Biochemist: The target is CobE, a cobalamin biosynthesis protein from Pseudomonas. Its sequence is: MPTATHTACAIIGLGCRQGCTCDDLLALVEQSLDKAGLTLGAVQGIASIDLKREEPGLIELCRRLNLPFNVFNADQLAPYASQLSQRSKVVFEQTGCWGVAESAALALAEQLGGAGATLLVTRQASSVATFALACTGQITR

The starting design is a 90-residue minibinder: MSEELDFTEEELKLRDIVWKLFRKYFLRRFTEDDLENAQGDIEKLFKEMAEMMPEEEREKFKKFIKLYREFRKIVKKYERKQKLKKLLNN

Modelled complex:
């Protein structure tokens, strides 16, 4: 019987429209975790792209959940391109990046938990936001 | 990686400027899914953005649109060159 690894680092990555509310973000987070059979208890942080550093909905979400919020610039996210569940040539050609939610989750998970971060929940989307979950090690449900 | 080998130094600088501005104008405001769903209808997206922005920002945005179109011409040049190279290498 494996002992749970909920001490492993699990990180939510988020992208969102400007002005996306905390309630909209929380709804996506709760829906995505519920779908995966997970609770917030396993989550140790929230990550996004640096463009979202001052996004009020994200800041309020992190405050309500009592989770640290970390951001990464496009160059810091680029190394994770090969691990993404999907990549759009169109979006990459326009922006130099893709997979903000997935790559930010992986980046923070590796920063906190060391090498070997993987996607536990690949990209989930609402009309206003995107979600991903990365971890190092196994997460107990 | 191969894209950087193809671009001149000046073209890489233009690309980086366009990438930064595109992220600022669009990725800051919209999700990646919004951009993907627009799929090549970039002129509609430019119009929508211009209608949302304050008048004082519109002149800078028009300059960005010109830079973006210049960058797209360069990208299309390298895509055609790459496609031809693959055909000749059979």
């Amino acid at each position: 019987m494996p002992t749970a690894t909920h001490t492993a680092c699990a990180i939510i990555g988020l992208g969102c429209r400007q002005g996306c509310t905390c309630d909209d973000l929380l709804a996506l987070v709760e829906q995505s975790l519920d779908k995966a059979g997970l609770t917030l208890g396993a989550v140790q942080g929230i990550a996004s792209i640096d463009l979202k550093r001052e996004e009020p909905g994200l800041i309020e979400l992190c405050r309500r959940l009592n989770l640290p919020f970390n951001v990464f610039n496009a160059d810091q996210l680029a190394p994770y391109a090969s691990q993404l569940s999907q990549r759009s040539k169109v979006v990459f050609e326009q922006t130099g990046c893709w997979g903000v939610a997935e790559s930010a989750a992986l980046a923070l998970a590796e920063q906190l938990g060391g090498a070997g971060a993987t996607l536990l929940v690949t990209r989930q989307a609402s009309s206003v936001a995107t979600f991903a979950l990365a971890c190092t090690g196994q997460i107990t449900r | 990686m191969s894209e950087e080998l193809d671009f001149t130094e000046e073209e890489l600088k233009l690309r980086d400027i366009v990438w930064k501005l595109f992220r600022k104008y669009f990725l800051r405001r919209f999700t990646e899914d919004d951009l993907e769903n627009a799929q090549g209808d970039i002129e509609k997206l430019f119009k929508e953005m211009a209608e949302m922005m304050p008048e004082e920002e519109r002149e800078k945005f028009k300059k960005f649109i010109k830079l973006y179109r210049e960058f797209r011409k360069i990208v299309k040049k390298y895509e055609r060159k790459q496609k031809l190279k693959k055909l000749l290498n059979n």

How does it sit on CobE?

Structural biologist: Every structure and outcome here reflects a computed picture of the interface, with no experiment behind it. On binder helix 1, W19, F22 and R23 cover the target's F92 to G96 stretch, and L27 meets target L51. Binder T31, in the following loop, lies against target C16 and R17. On helix 2, E32 hydrogen-bonds to the target backbone at G99 and V100, while D33 and D34 form salt bridges with target R123 and R17, respectively.

Biochemist: Call the best design so far the template, with each mutant built on it. What does W19T+R28Q do?

Structural biologist: It ranks lower. The small threonine loses tryptophan's contact with target F92 and its hydrogen bond to the E93 backbone. Binder Q28 keeps the main-chain bond to target K52, so position 19 is the likelier cause, though neither mutation is isolated.

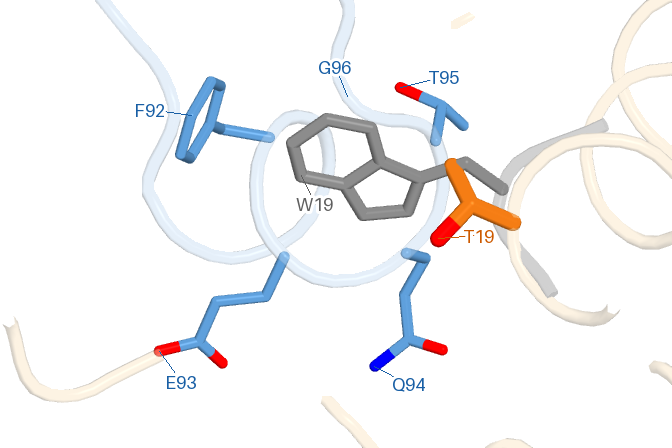
W19T near target F92 to G96, with the old side chain gray, the new one orange and target residues blue. Throughout, dashed lines are the polar contacts of just the one model drawn; some don't hold up in repeat predictions, and the text doesn't count them.

Biochemist: What about L27Y+R28A, toward the end of helix 1?

Structural biologist: Predicted affinity is about the same, so the template stays. Tyrosine reaches beyond target L51 to I49, T95 and V100, but the backbone at binder position 28 loses its bond to target K52. Gain and loss may cancel.

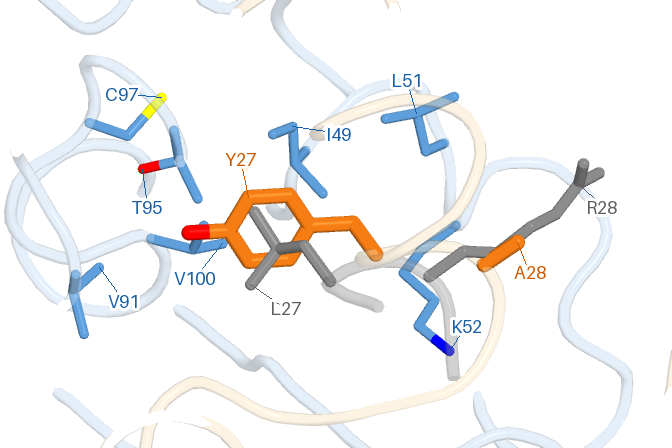
L27Y+R28A with target I49, L51, K52, T95 and V100.

Biochemist: And L27Y+R28K?

Structural biologist: That is predicted to bind more tightly and becomes the template. Tyrosine covers the same largely nonpolar patch. Its own backbone bond to target K52 goes, but binder K28 retains one. These two tyrosine mutants differ only at position 28, so lysine suits it better than alanine, perhaps by preserving that backbone geometry.

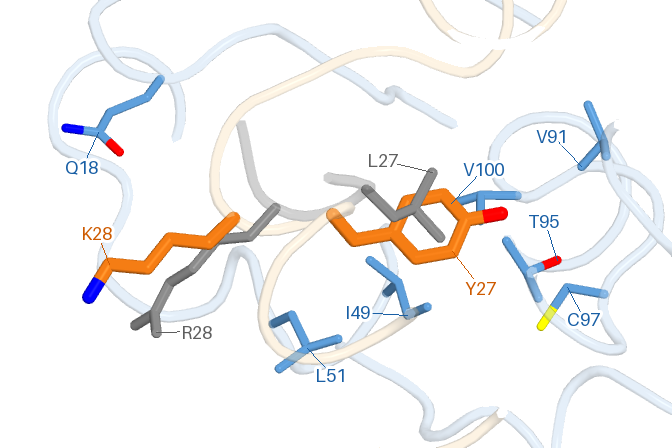
L27Y+R28K with target Q18, I49, L51, T95 and V100.

Biochemist: How does R29Y+E36Q fare?

Structural biologist: It is inferior by the score. At the end of helix 1, tyrosine rests on target Q18 without the earlier bond between their backbones. On helix 2, glutamine loses glutamate's hydrogen bond to target S88. Either polar loss could matter.

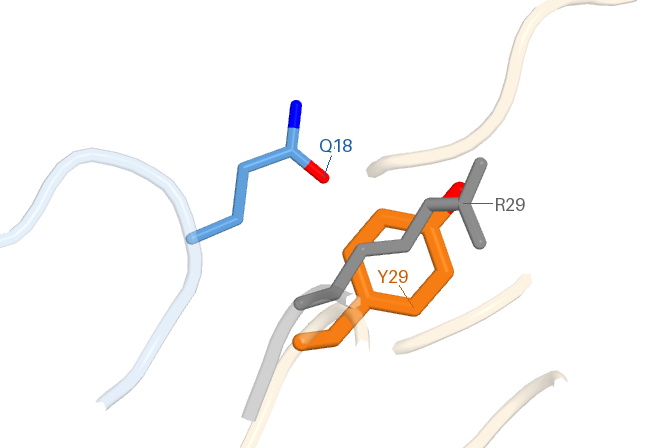
R29Y beside target Q18.

Biochemist: What happens with L35Q+E36T, both in helix 2?

Structural biologist: Predicted affinity is far lower. Glutamine stays on target V91 and hydrogen-bonds to Q94, while threonine loses the bond to target S88. Burying a polar amide in place of leucine may add a cost, but the contacts don't fully explain so large a drop.

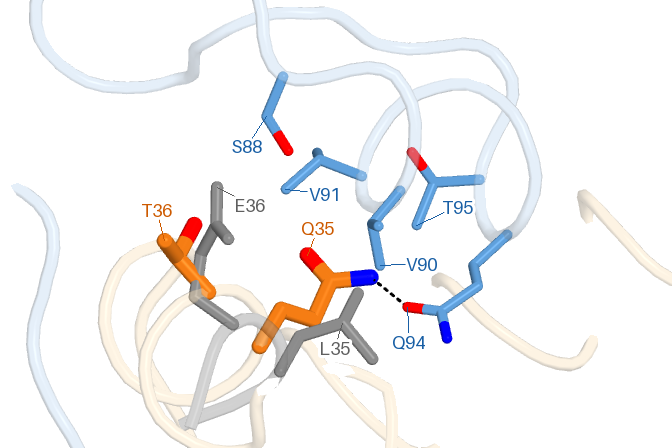
L35Q+E36T near target S88, V91 and Q94.

Biochemist: And F30D+E32S?

Structural biologist: It ranks far lower, and the binder cannot be placed reliably. In the template, loop residue F30 lies against target R17, and binder E32 bonds to the backbone of target V100. Removing the ring and shortening the glutamate might undermine both sites.

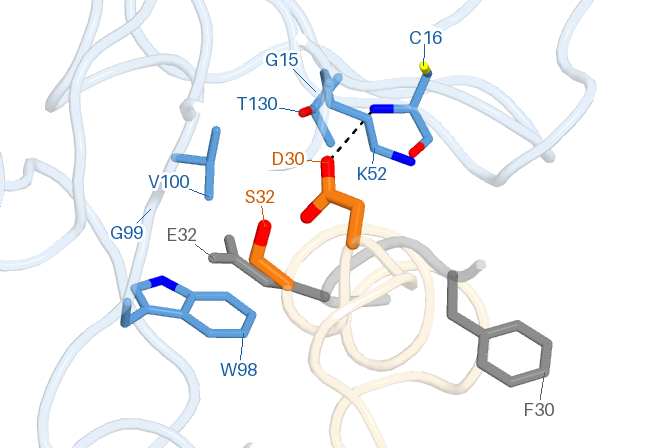
F30D+E32S with target C16, W98, G99 and V100.

Biochemist: What comes of adding tryptophans, with S2W+Y68W?

Structural biologist: This mutant ranks higher, and both mutations carry forward. Serine near the binder's N-terminus has no consistent partner, whereas tryptophan spreads over target S88, K89, F92 and W98. On helix 4, W68 preserves the hydrogen bond to target Q94. The added aromatic surface at position 2 plausibly helps, though this pair cannot apportion the credit.

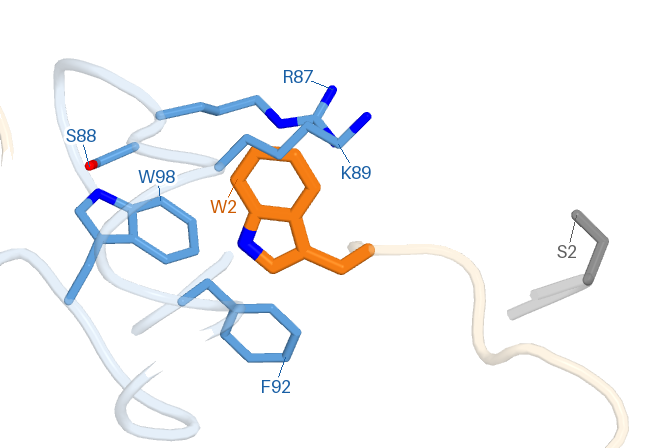
S2W near target S88, K89, F92 and W98, with the old binder laid onto the new pose.

Biochemist: How about R23M+F30I?

Structural biologist: It is predicted to bind far more weakly, with no trustworthy docking arrangement. The template's R23 touches target A74, T95 and C97 and hydrogen-bonds to the T95 backbone. Methionine's side chain cannot donate that bond, and branched isoleucine may fit the loop poorly.

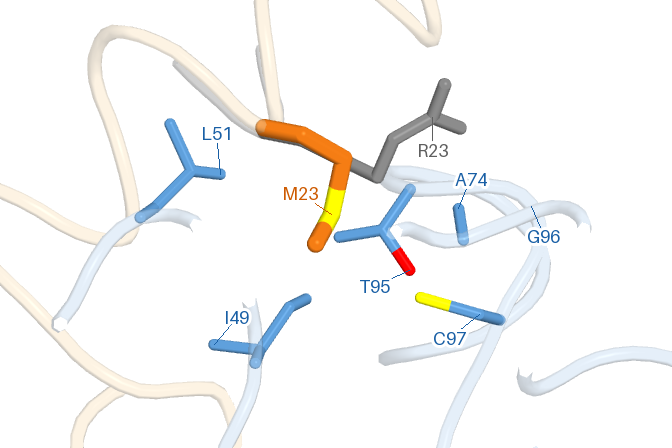
R23M laid onto the earlier pose, near target A74, T95 and C97.

Biochemist: What does W2S+F30Y give?

Structural biologist: Lower predicted affinity. Serine gives up tryptophan's patch and only grazes target F92, consistent with a useful role for the large ring. But tyrosine at binder position 30 also loses most of the contact with target R17, so both may contribute.

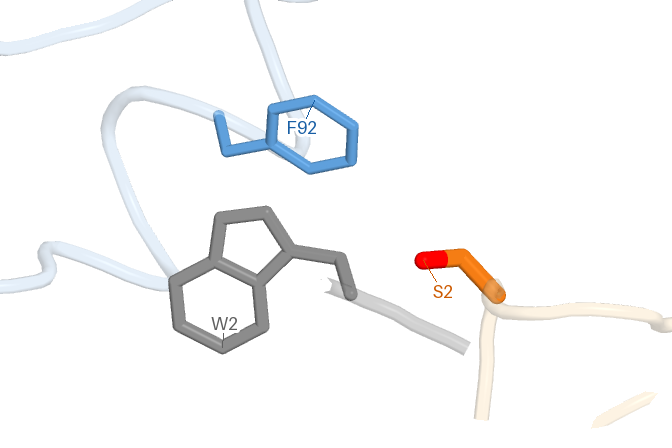
W2S beside target F92, with the old binder superimposed on the new pose.

Biochemist: And K24R+R72F, on helices 1 and 4?

Structural biologist: The pair ranks lower. Position 24 remains at the fringe of target L51, and the new phenylalanine settles against target Q94. Meanwhile, binder F22 leaves that glutamine and binder R23 loses its hold on target T95, which may outweigh the added contact.

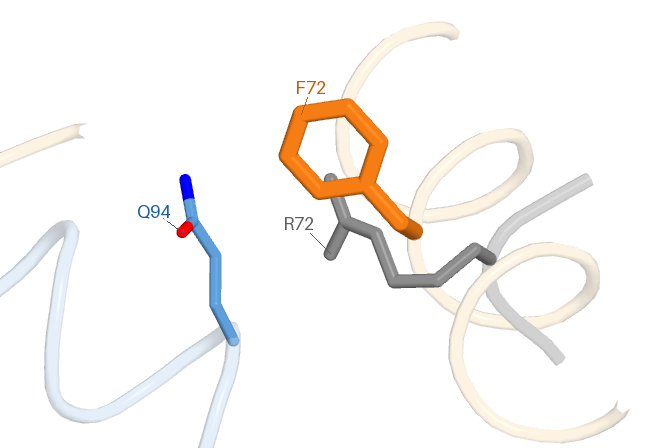
R72F next to target Q94.

Biochemist: Where does M1D+W19Y land?

Structural biologist: It is inferior to the template by the score. The terminal aspartate finds no lasting partner. Tyrosine still covers target T95 and G96, but bonds to the backbone of F92 instead of E93. Binder E32 also loses its bond to target G99, so small rearrangements may add up.

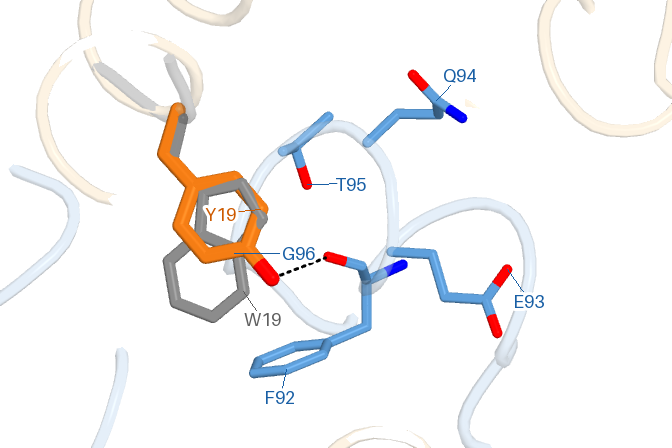
W19Y along target F92 to G96.

Biochemist: What about W2M+L35Y?

Structural biologist: That mutant is predicted to bind more weakly. Methionine trades tryptophan's broad patch for target E93 alone. On helix 2, tyrosine keeps target V91 but loses Q94. Binder R23 also lets go of target T95, possibly because the bulkier ring disturbs the fit nearby.

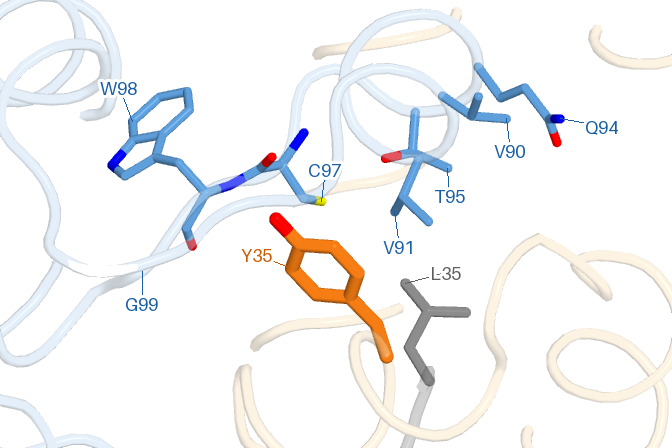
L35Y among target V90, V91, Q94 and T95.

Biochemist: And the helix 1 neighbors, F22N+R23F?

Structural biologist: Predicted affinity is lower. The binder shifts, with asparagine bonding to the backbone of target T95, as the template's arginine does, and the new phenylalanine contacting target I49, A74, W98 and V100. However, binder Y27 comes off target L51 and T95, and binder W19 loses its bond to target E93. The new packing seems to come at the expense of the old.

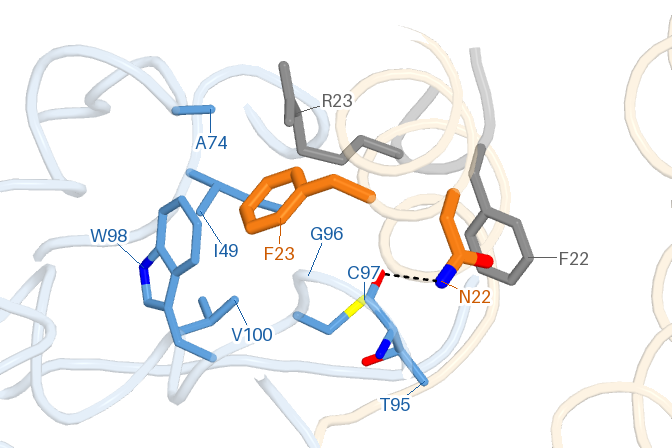
F22N+R23F with target I49, A74, T95, W98 and V100.

Biochemist: How does R23I+Y27P compare?

Structural biologist: It is far inferior by the score, and its placement is uncertain. Isoleucine lacks arginine's hydrogen-bonding group, and proline removes the ring covering target I49, L51 and V100. Having no backbone amide hydrogen, proline may also distort helix 1.

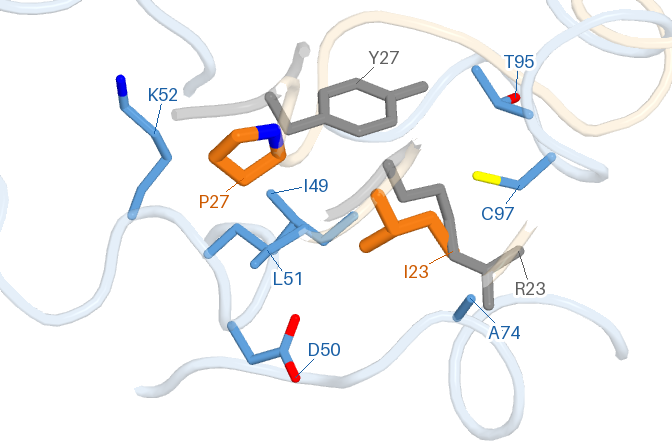
R23I+Y27P laid onto the earlier pose, near target I49, L51, A74 and T95.

Biochemist: What is the result for W2I+E32L?

Structural biologist: It ranks lower. Isoleucine contacts target E93 instead of tryptophan's patch. Leucine touches target W98 and R123 but loses the bonds to the G99 and V100 backbone. Backbone amides are good partners for a carboxylate, so a purely nonpolar side chain probably suits this site poorly.

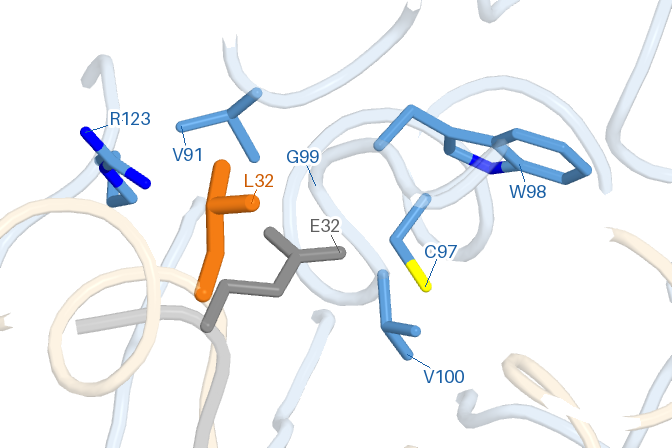
E32L near target W98, G99, V100 and R123.

Biochemist: And W19H+Y27L?

Structural biologist: It is predicted to bind more weakly. Histidine keeps the bond to the target's E93 backbone, though it loses F92. Leucine retains a main-chain bond to target K52 but none of tyrosine's packing, suggesting that this patch favors the larger ring.

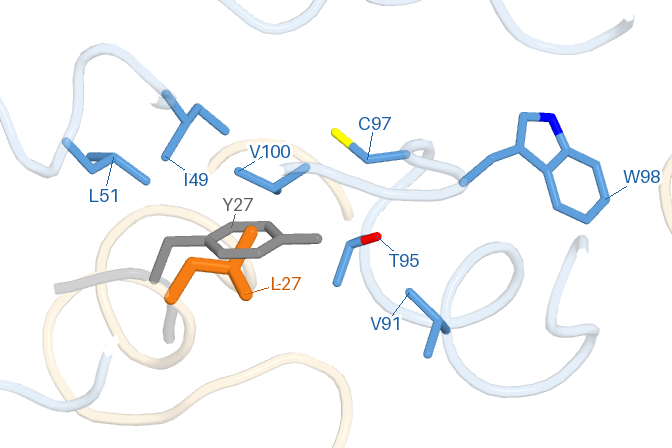
Y27L with target I49, L51, T95, C97 and V100.

Biochemist: What does W19R+T31I do?

Structural biologist: Its predicted affinity is higher, making it the template. Arginine loses target F92 but keeps the E93 backbone bond and contact with T95 and G96. In the loop, isoleucine stays on target C16 and exchanges R17 for V128, A129 and T130, a surface that plausibly prefers hydrocarbon to threonine's hydroxyl. Binder E32 also gains a salt bridge to target R123. Either mutation could be responsible.

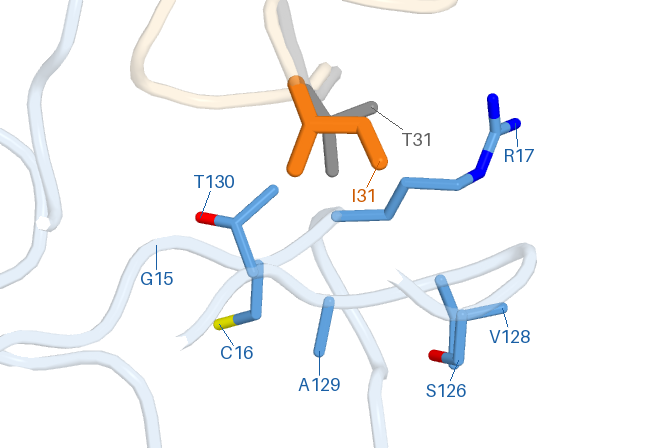
T31I with target C16, R17, V128, A129 and T130.

Biochemist: How about M1S+I42F?

Structural biologist: It ranks about level, and the template is kept. Serine gives up most of methionine's contact with target K89, F92 and E93. On helix 3, phenylalanine meets target Q94 just as isoleucine does. The terminal contacts may be worth little, unless the ring compensates.

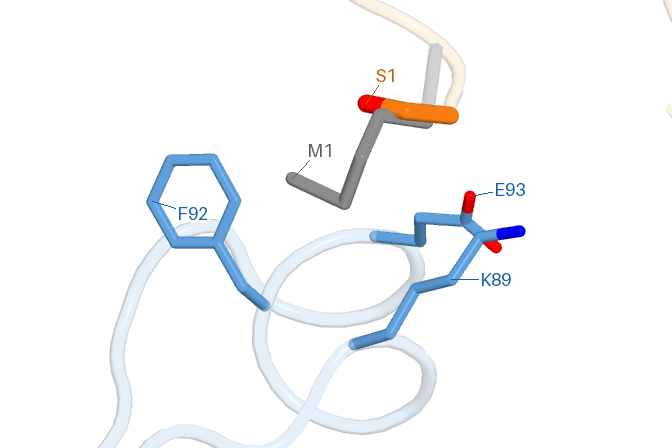
M1S near target K89, F92 and E93.

Biochemist: And F30V+I42F?

Structural biologist: Predicted affinity is far lower, and no dependable pose emerges. Since I42F is tolerated alongside M1S, suspicion falls on F30V, which removes the ring lying against target R17. That modest contact hardly explains the drop, so phenylalanine may also support the binder's loop.

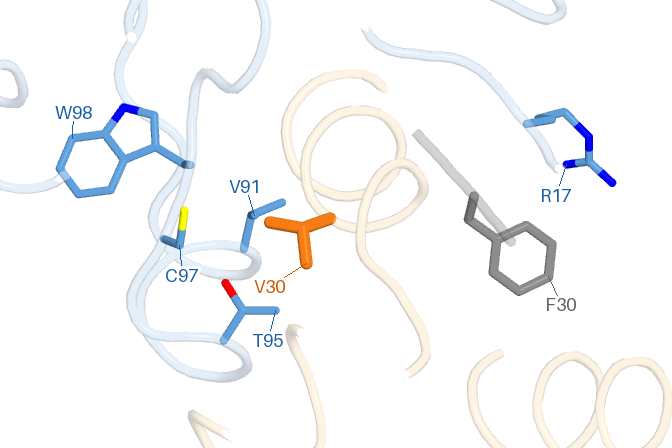
F30V laid onto the earlier pose, with target R17, V91, T95, C97 and W98.

Biochemist: Which design is best overall?

Structural biologist: The one carrying S2W+W19R+L27Y+R28K+T31I+Y68W. It ranks far higher than the start, and its interface is predicted with confidence. Its sequence is: MWEELDFTEEELKLRDIVRKLFRKYFYKRFIEDDLENAQGDIEKLFKEMAEMMPEEEREKFKKFIKLWREFRKIVKKYERKQKLKKLLNN

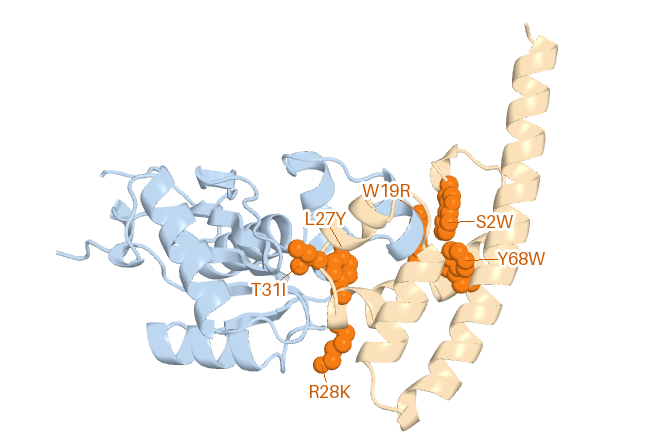
The final complex, with the target pale blue, the binder pale orange and side chains that differ from the start as orange spheres.

Biochemist: So what does this target want from a binder?

Structural biologist: The predictions favor nonpolar packing combined with hydrogen bonds to the target's backbone. On helix 1, that means tyrosine at 27 over target I49, L51 and V100, arginine at 23 bonding to target T95, and lysine rather than alanine at 28. Arginine at 19 can supply the bond to target E93. In the loop, they favor phenylalanine at 30 and, in the company of binder R19, isoleucine at 31 against target V128 to T130.

Helix 2 does best with glutamate at 32 for the target's G99 and V100 backbone, leucine at 35 against target V91, and glutamate at 36 for target S88. Tryptophans at 2 and 68 are favored together, though binder W2 ends up on target E93 and Q94, so its exact site is less certain.

The predictions argue against replacing binder F30 or R23, putting proline in helix 1, or gaining new packing at the price of established backbone bonds. Because the mutations come in pairs, most of these single-position preferences remain inferences.